# Side-chain preferences at a nanobody interface with a GIY-YIG nuclease superfamily protein

A phenylalanine on a helix marks the site studied here, on a GIY-YIG nuclease superfamily protein from Bacteroidota. The site also takes in a largely hydrophobic strand, a loop proline and several charged side chains.

Target sequence: MFTVYILYSHKFNQIYIGYTSDLPNRFLSHNELATKGHTIKYRPWVIAYTEEYQSKTEAIKRENYLKSTQGRKFARDIIQEKFDSPDG

Starting nanobody: QVQLQESGGGLVQPGGSLRLSCAASGFTFSTYYMYWVRQAPEKGLEWVSTIFRKGGTKYYKDSVKGRFTVSRDNAKNTLYLQMNSLKPEDAAQYYCATDLIEGGRVNEYRGQGTQVTVSS

Predicted complex (target, then binder):
């Protein structure tokens, strides 16, 4: 089971898209435990959205779509709907 | 049966203080981050503050930094927001929230809110 996920940083208005077979531990790494990587400079994160796939190949395909221009628009629409958070 | 219940709102004058509480039940409070959001009339939800599961790491929206302090008591399953030097722009319905991971899916939980009114 693979999870494609969207993280959102309210503080920095940033989105991160990834996939994992272990969402709890991967999220903890992004938000708390990792000492290196892109996501640590935009902490704190919330988990805004998830999709589950049984196939790693399908999860990667979906992750790649979400990183495209159209996929980023979808992700921003989800953020807007869930949090209704205009830029201040 | 996840429940979040905010309390401690009220009417204060500008420059006043309030302490909000959020009583949590139905999940393992100490393993999840918590955050405060607020909503003023005709406005969207605005993130205010986040506190990590152990309570030592805290983040604030820039406009409240230095005036608000978030804290938690994991033994009492309670989240707090101390609000000092309140301004008219802080008036809003305040909600505590968390995102629970349940079988690989994320579910957001938010309380009913407590009203903060700042008279000018």
């Amino acid at each position: 089971m693979f999870t494609v996920y969207i993280l959102y940083s309210h503080k920095f208005n940033q989105i991160y898209i990834g996939y994992t077979s272990d969402l709890p531990n991967r999220f903890l790494s992004h938000n708390e435990l990792a000492t290196k990587g892109h996501t640590i400079k935009y902490r704190p994160w919330v988990i805004a959205y998830t999709e589950e796939y049984q196939s790693k190949t399908e999860a990667i395909k979906r992750e790649n779509y979400l990183k495209s221009t159209q996929g980023r628009k979808f992700a921003r629409d989800i953020i807007q709907e869930k949090f209704d958070s205009p830029d201040g | 049966q996840v429940q979040l219940q905010e309390s401690g709102g009220g009417l204060v004058q500008p420059g006043g203080s309030l302490r909000l509480s959020c009583a949590a039940s139905g999940f393992t409070f100490s393993t999840y981050y918590m955050y405060w959001v607020r909503q003023a009339p005709e406005k969207g939800l605005e993130w205010v503050s986040t506190i990590f599961r152990k309570g030592g790491t805290k983040y604030y929206k820039d406009s409240v930094k230095g005036r608000f302090t978030v804290s938690r008591d994991n033994a009492k399953n309670t989240l707090y927001l101390q609000m000092n030097s309140l301004k008219p722009e802080d008036a809003a319905q305040y909600y505590c929230a968390t995102d629970l991971i349940e079988g690989g899916r994320v579910n957001e939980y938010r309380g009913q809110g407590t009203q903060v009114t700042v008279s000018s």

All structures and outcomes below are computed, and none has been tested at the bench. In the starting model, the binder's Y33 lies against that phenylalanine, target F27. CDR2 meets target L28, E32 and P44, while CDR3 covers target I47, Y49 and T50 and reaches target K82. Each variant is built on, and compared with, the best design so far. Residues belong to the binder unless marked as the target's.

## 1. D99N

D99 in CDR3 forms a salt bridge with target K82. Swapping it for asparagine is predicted to diminish binding sharply. No reliable pose emerges, and since the side chains are similar in size, the lost charge is a plausible cause.

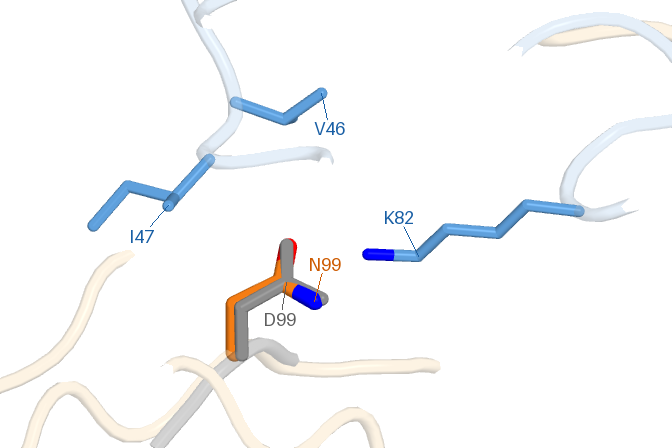
D99N laid onto the earlier pose near target V46, I47 and K82, with the old side chain gray, the new one orange and target residues blue. Each close-up shows one of several predicted models, with close polar atoms joined by dashes; the text goes by what most predictions agree on, which may be fewer bonds.

## 2. E108S

E108, also in CDR3, rests against target K82 and is replaced by serine. Predicted affinity is higher, and the swap is carried forward. S108 hydrogen-bonds to the lysine, suggesting that a short polar group is better placed than the longer glutamate.

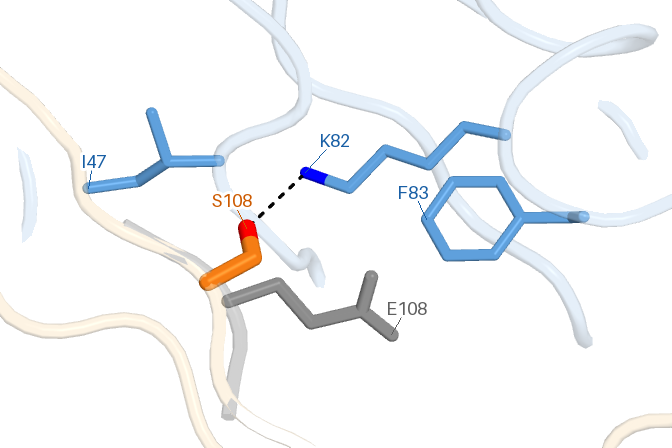
E108S beside target I47, K82 and F83.

## 3. R53W and V106L

R53 in CDR2 touches target L28 and pairs with target E32, while V106 in CDR3 covers target I47, Y49 and T50. With tryptophan and leucine in their places, the variant ranks far worse. W53 keeps target L28 but loses the salt bridge, and L106 loses a backbone hydrogen bond to target T50. Either larger side chain could be responsible.

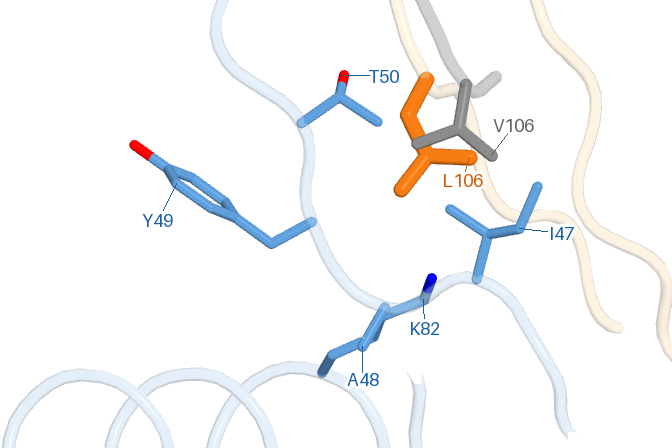
V106L with target I47, A48, Y49 and T50.

## 4. F52H

Histidine replaces F52, a CDR2 residue lying against target N31, E32 and P44. The result is inferior by the score. H52 hydrogen-bonds to target E32 but gives up the other partners, and Y33 leaves target V46 and I47. The new bond may not repay the cost of burying a polar ring.

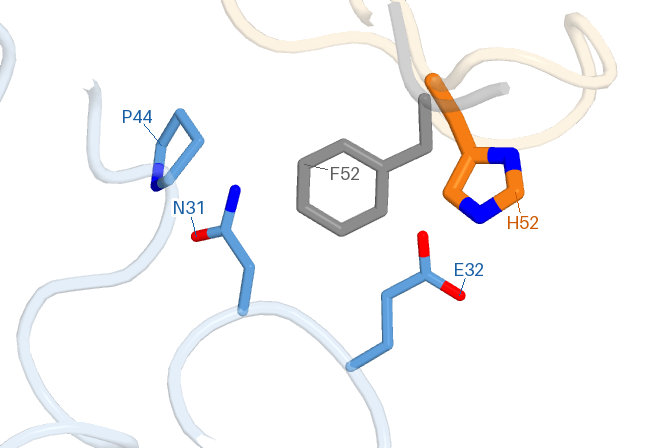
F52H near target N31, E32 and P44.

## 5. T31D and F52V

T31 in CDR1, which has no lasting target contact, becomes aspartate, and F52, against target N31, E32 and P44, becomes valine. The pair is predicted to boost binding, and both swaps join E108S in the best design so far.

Neither new residue holds a steady contact. Y33 moves from target V46 and I47 to target N31 and E32, and D99 loses its salt bridge. These contacts do not explain the gain, and neither swap can be credited alone.

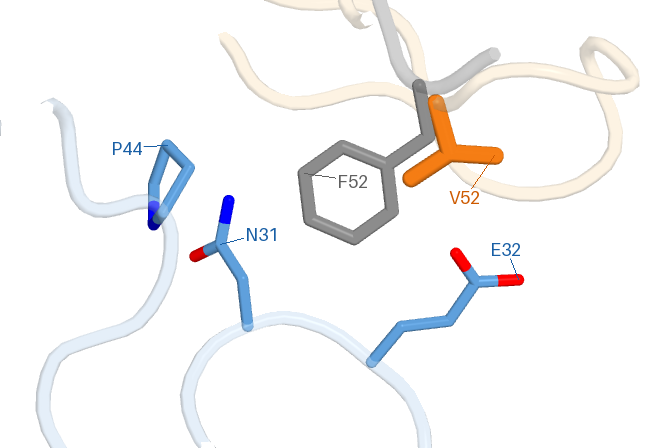
F52V near target N31, E32 and P44.

## 6. Y33H and T50L

Y33 in CDR1 now touches target F27 and hydrogen-bonds to target N31 and E32, while T50 in CDR2 meets target P44. Changing them to histidine and leucine is predicted to be very damaging. L50 still meets the proline, but H33 retains only target F27. The lost hydrogen bonds may matter, although the two effects cannot be separated.

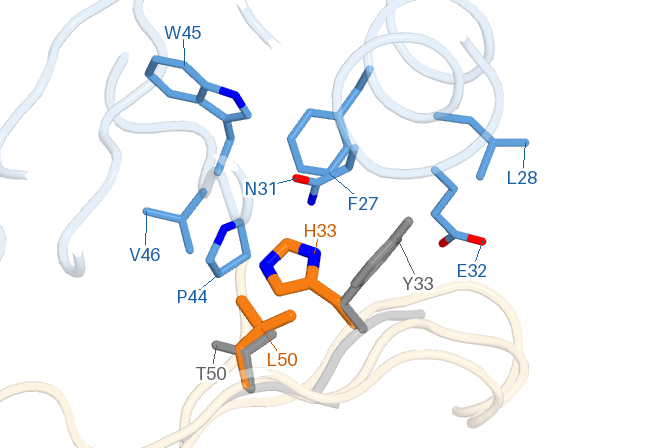
Y33H and T50L among target F27, N31, E32 and P44.

## 7. Y59T

Y59 in CDR2 lies against target R43 and P44. With threonine here, predicted affinity is much lower. The complex cannot be placed with confidence, which could reflect either the missing ring or a poor fit of threonine itself.

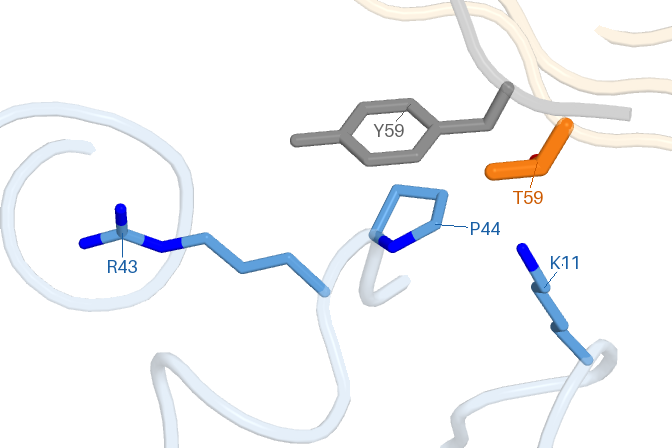
Y59T with target K11, R43 and P44.

## 8. G104N

G104 in CDR3 makes backbone hydrogen bonds to target T3 and T50. The asparagine variant ranks worse. N104 rests on target E52 instead, so glycine's flexibility probably helps the loop to form those bonds.

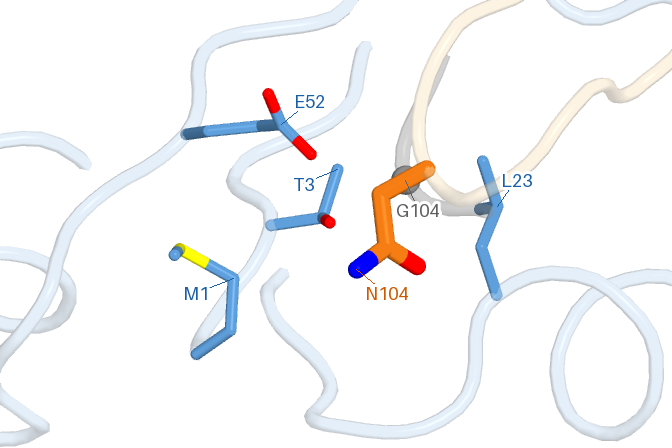
G104N near target T3, L23 and E52.

## 9. R53E

This swap reverses the charge of R53, which touches target L28 and pairs with target E32. It is predicted to diminish binding. The pose shifts and E53 only grazes target F27, perhaps because target E32 repels the new carboxylate.

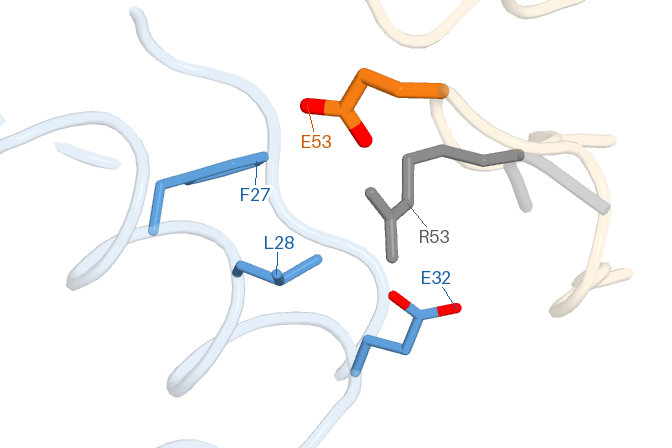
R53E beside target F27, L28 and E32.

## 10. Y59G

Glycine removes the Y59 side chain from target R43 and P44. The swap is predicted to be tolerated, ranking about level, and is not kept. G59 hardly reaches the proline, while Y33 returns to target V46 and I47 and Y35 gains target F83. The ring thus appears dispensable, which points to threonine itself as the problem in variant 7.

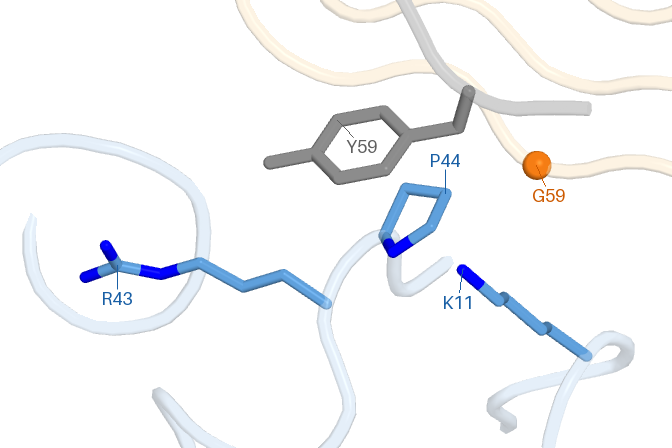
Y59G with target K11, R43 and P44.

## 11. D99N on the updated design

In the best design so far, D99 only brushes target V46, I47 and K82. Asparagine again ranks far worse, with no dependable pose. A steady salt bridge cannot be the whole explanation, so the aspartate may also support the shape of CDR3 or a longer-range attraction.

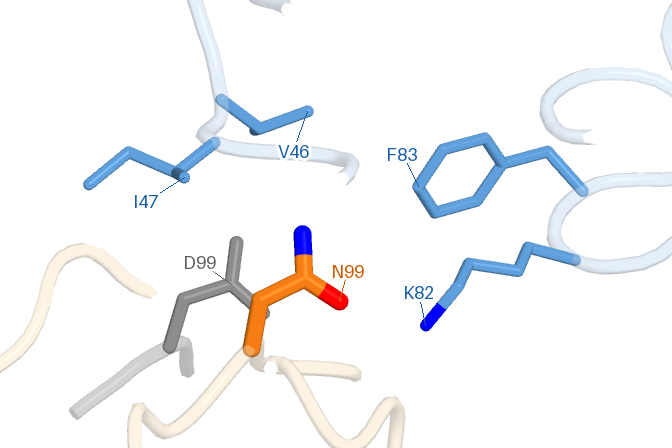
D99N near target V46, I47, K82 and F83.

## 12. T50I and G103M

T50, against target P44, becomes isoleucine, and G103 in CDR3, which skims target L23 and P24, becomes methionine. Predicted affinity is lower. I50 keeps the proline contact, and M103 scarcely reaches target E52. The added bulk seems to buy little, but the cost cannot be assigned to one swap.

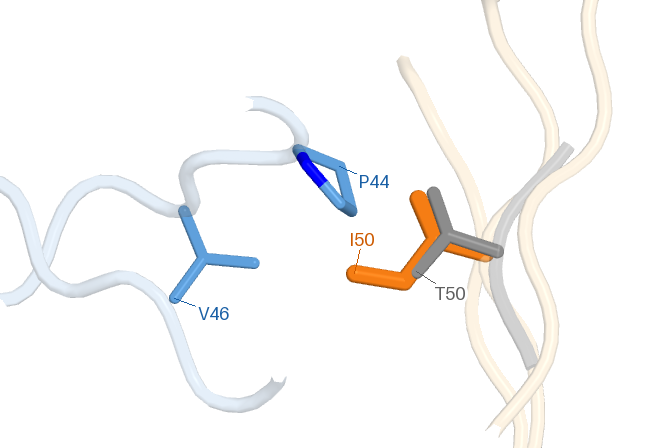
T50I beside target P44 and V46.

## 13. Y59I

Isoleucine takes the place of Y59 against target R43 and P44. The variant is far inferior by the score and yields no trustworthy pose. Isoleucine and threonine both branch at the beta carbon, unlike tyrosine and glycine, so this position may disfavor bulk close to the backbone.

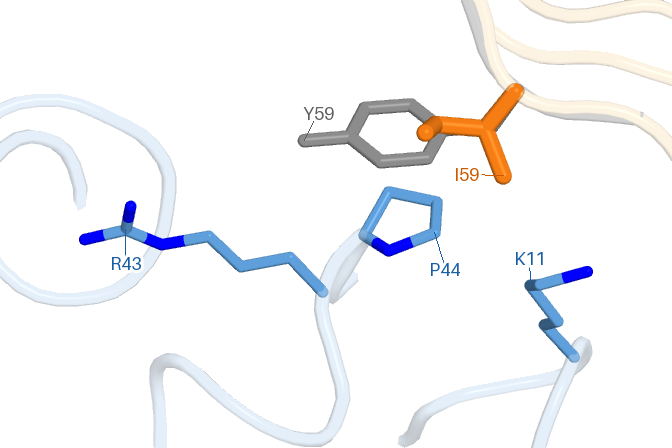
Y59I laid onto the earlier pose, with target K11, R43 and P44.

## 14. D99A and G104L

Alanine replaces D99, loosely near target V46, I47 and K82, and leucine replaces G104, whose backbone bonds to target T3 and T50. The pair is predicted to be severely damaging, and the model settles on no clear pose. This agrees with the earlier swaps at both positions without showing which matters more.

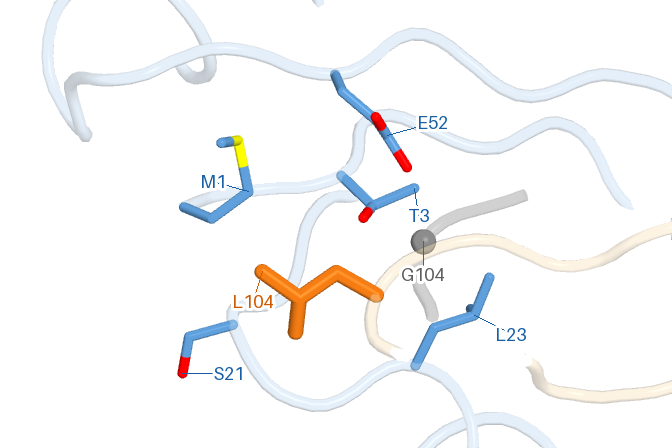
G104L near target T3, L23 and E52.

## 15. I101R

I101 in CDR3 sits on a hydrophobic patch formed by target L23, P24, F27 and I47. Arginine here is predicted to diminish binding greatly. R101 forms a salt bridge with target E52 but keeps only L23 of that patch. An ion pair appears to be a poor substitute for the nonpolar packing.

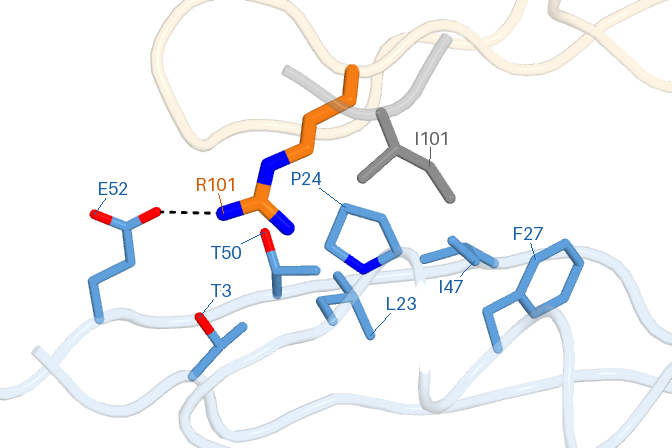
I101R among target L23, P24, F27, I47 and E52.

## 16. V106A and S108Y

V106, touching target I47 and T50, shrinks to alanine, while S108, hydrogen-bonded to target K82, grows to tyrosine. Predicted affinity is essentially unchanged, and neither swap is kept. A106 touches target I47 and makes a backbone bond to target T50, and Y108 lies on target K82 and F83. Both swaps may be neutral, or their effects may cancel.

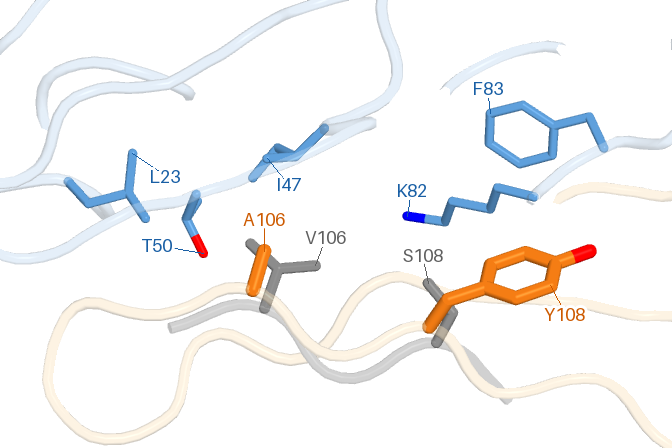
V106A and S108Y with target I47, T50, K82 and F83.

## 17. R53I

Isoleucine replaces R53, which touches target L28 and forms a salt bridge with target E32. The variant ranks better and becomes the best design so far.

I53 lies against target F27 and hydrogen-bonds through its backbone to target E32. V52 now touches that glutamate too, and Y33 returns to target V46 and I47. A compact hydrophobic group beside the phenylalanine, together with these adjustments, seems to outweigh the lost salt bridge.

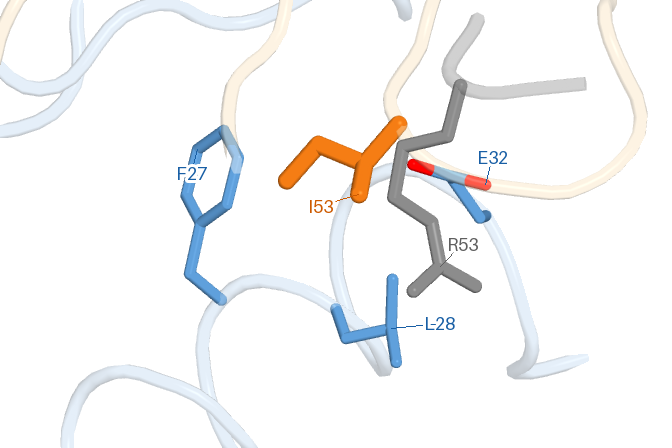
R53I beside target F27, L28 and E32.

## 18. Y33D

Y33 now spans target F27 and V46 and hydrogen-bonds to the backbone of target I47. Swapping it for aspartate is predicted to be damaging. D33 bonds to target N31 but sits near the like charge of target E32, and I53 loses target F27. Both repulsion and lost packing probably contribute.

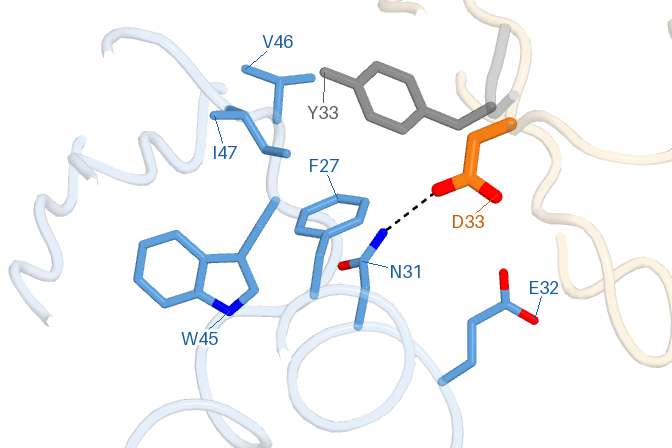
Y33D among target F27, N31, E32, V46 and I47.

## 19. Y33L

Leucine replaces the same tyrosine at target F27, V46 and I47. This variant ranks worse. L33 keeps only target F27, which I53 no longer touches, and G104 loses its bond to target T50. Hydrophobicity alone apparently cannot replace tyrosine's reach and hydroxyl group.

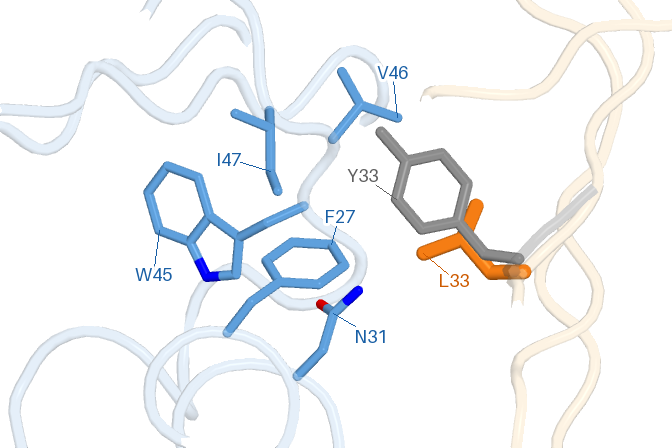
Y33L among target F27, V46 and I47.

## The resulting design and the target's preferences

The best design overall is variant 17, carrying T31D, F52V, R53I and E108S. It ranks far better than the start, and its interface is predicted with confidence.

Final nanobody: QVQLQESGGGLVQPGGSLRLSCAASGFTFSDYYMYWVRQAPEKGLEWVSTIVIKGGTKYYKDSVKGRFTVSRDNAKNTLYLQMNSLKPEDAAQYYCATDLIEGGRVNSYRGQGTQVTVSS

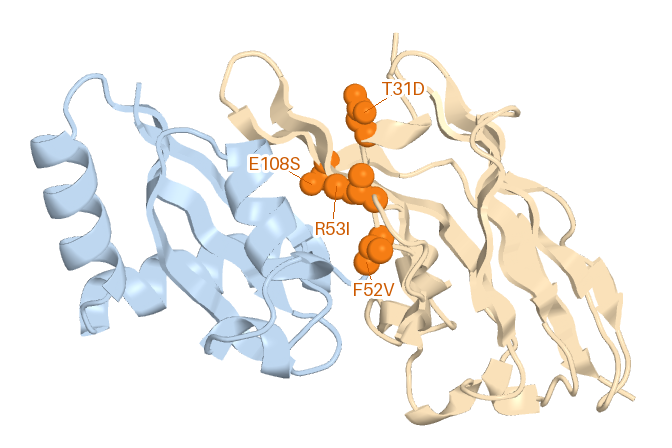
The final complex, with the target pale blue, the binder pale orange and side chains that differ from the start as orange spheres.

The predictions favor a hydrophobic center held by well-placed hydrogen bonds. Tyrosine at binder position 33 links target F27 on the helix to target V46 and I47 on the strand. Isoleucine suits position 53, against target F27, and position 101, against target L23 and I47. Valine at 52 and aspartate at 31 are favored as a pair, with their separate contributions unknown.

In CDR3, the predictions favor glycine at 104 and a small nonpolar residue at 106, both making backbone bonds to target T50. Serine at 108 suits target K82 better than glutamate does, and aspartate at 99 is strongly preferred even without a steady contact. Position 59, by target R43 and P44, accepts tyrosine or glycine.

The swaps to avoid, by these predictions, are beta-branched residues at 59, a neutral residue at 99, shorter side chains at 33, histidine at 52, glutamate at 53 and a larger residue at 104. Arginine at 101 is also disfavored: there, as at 53, the predictions prefer compact nonpolar packing to a salt bridge.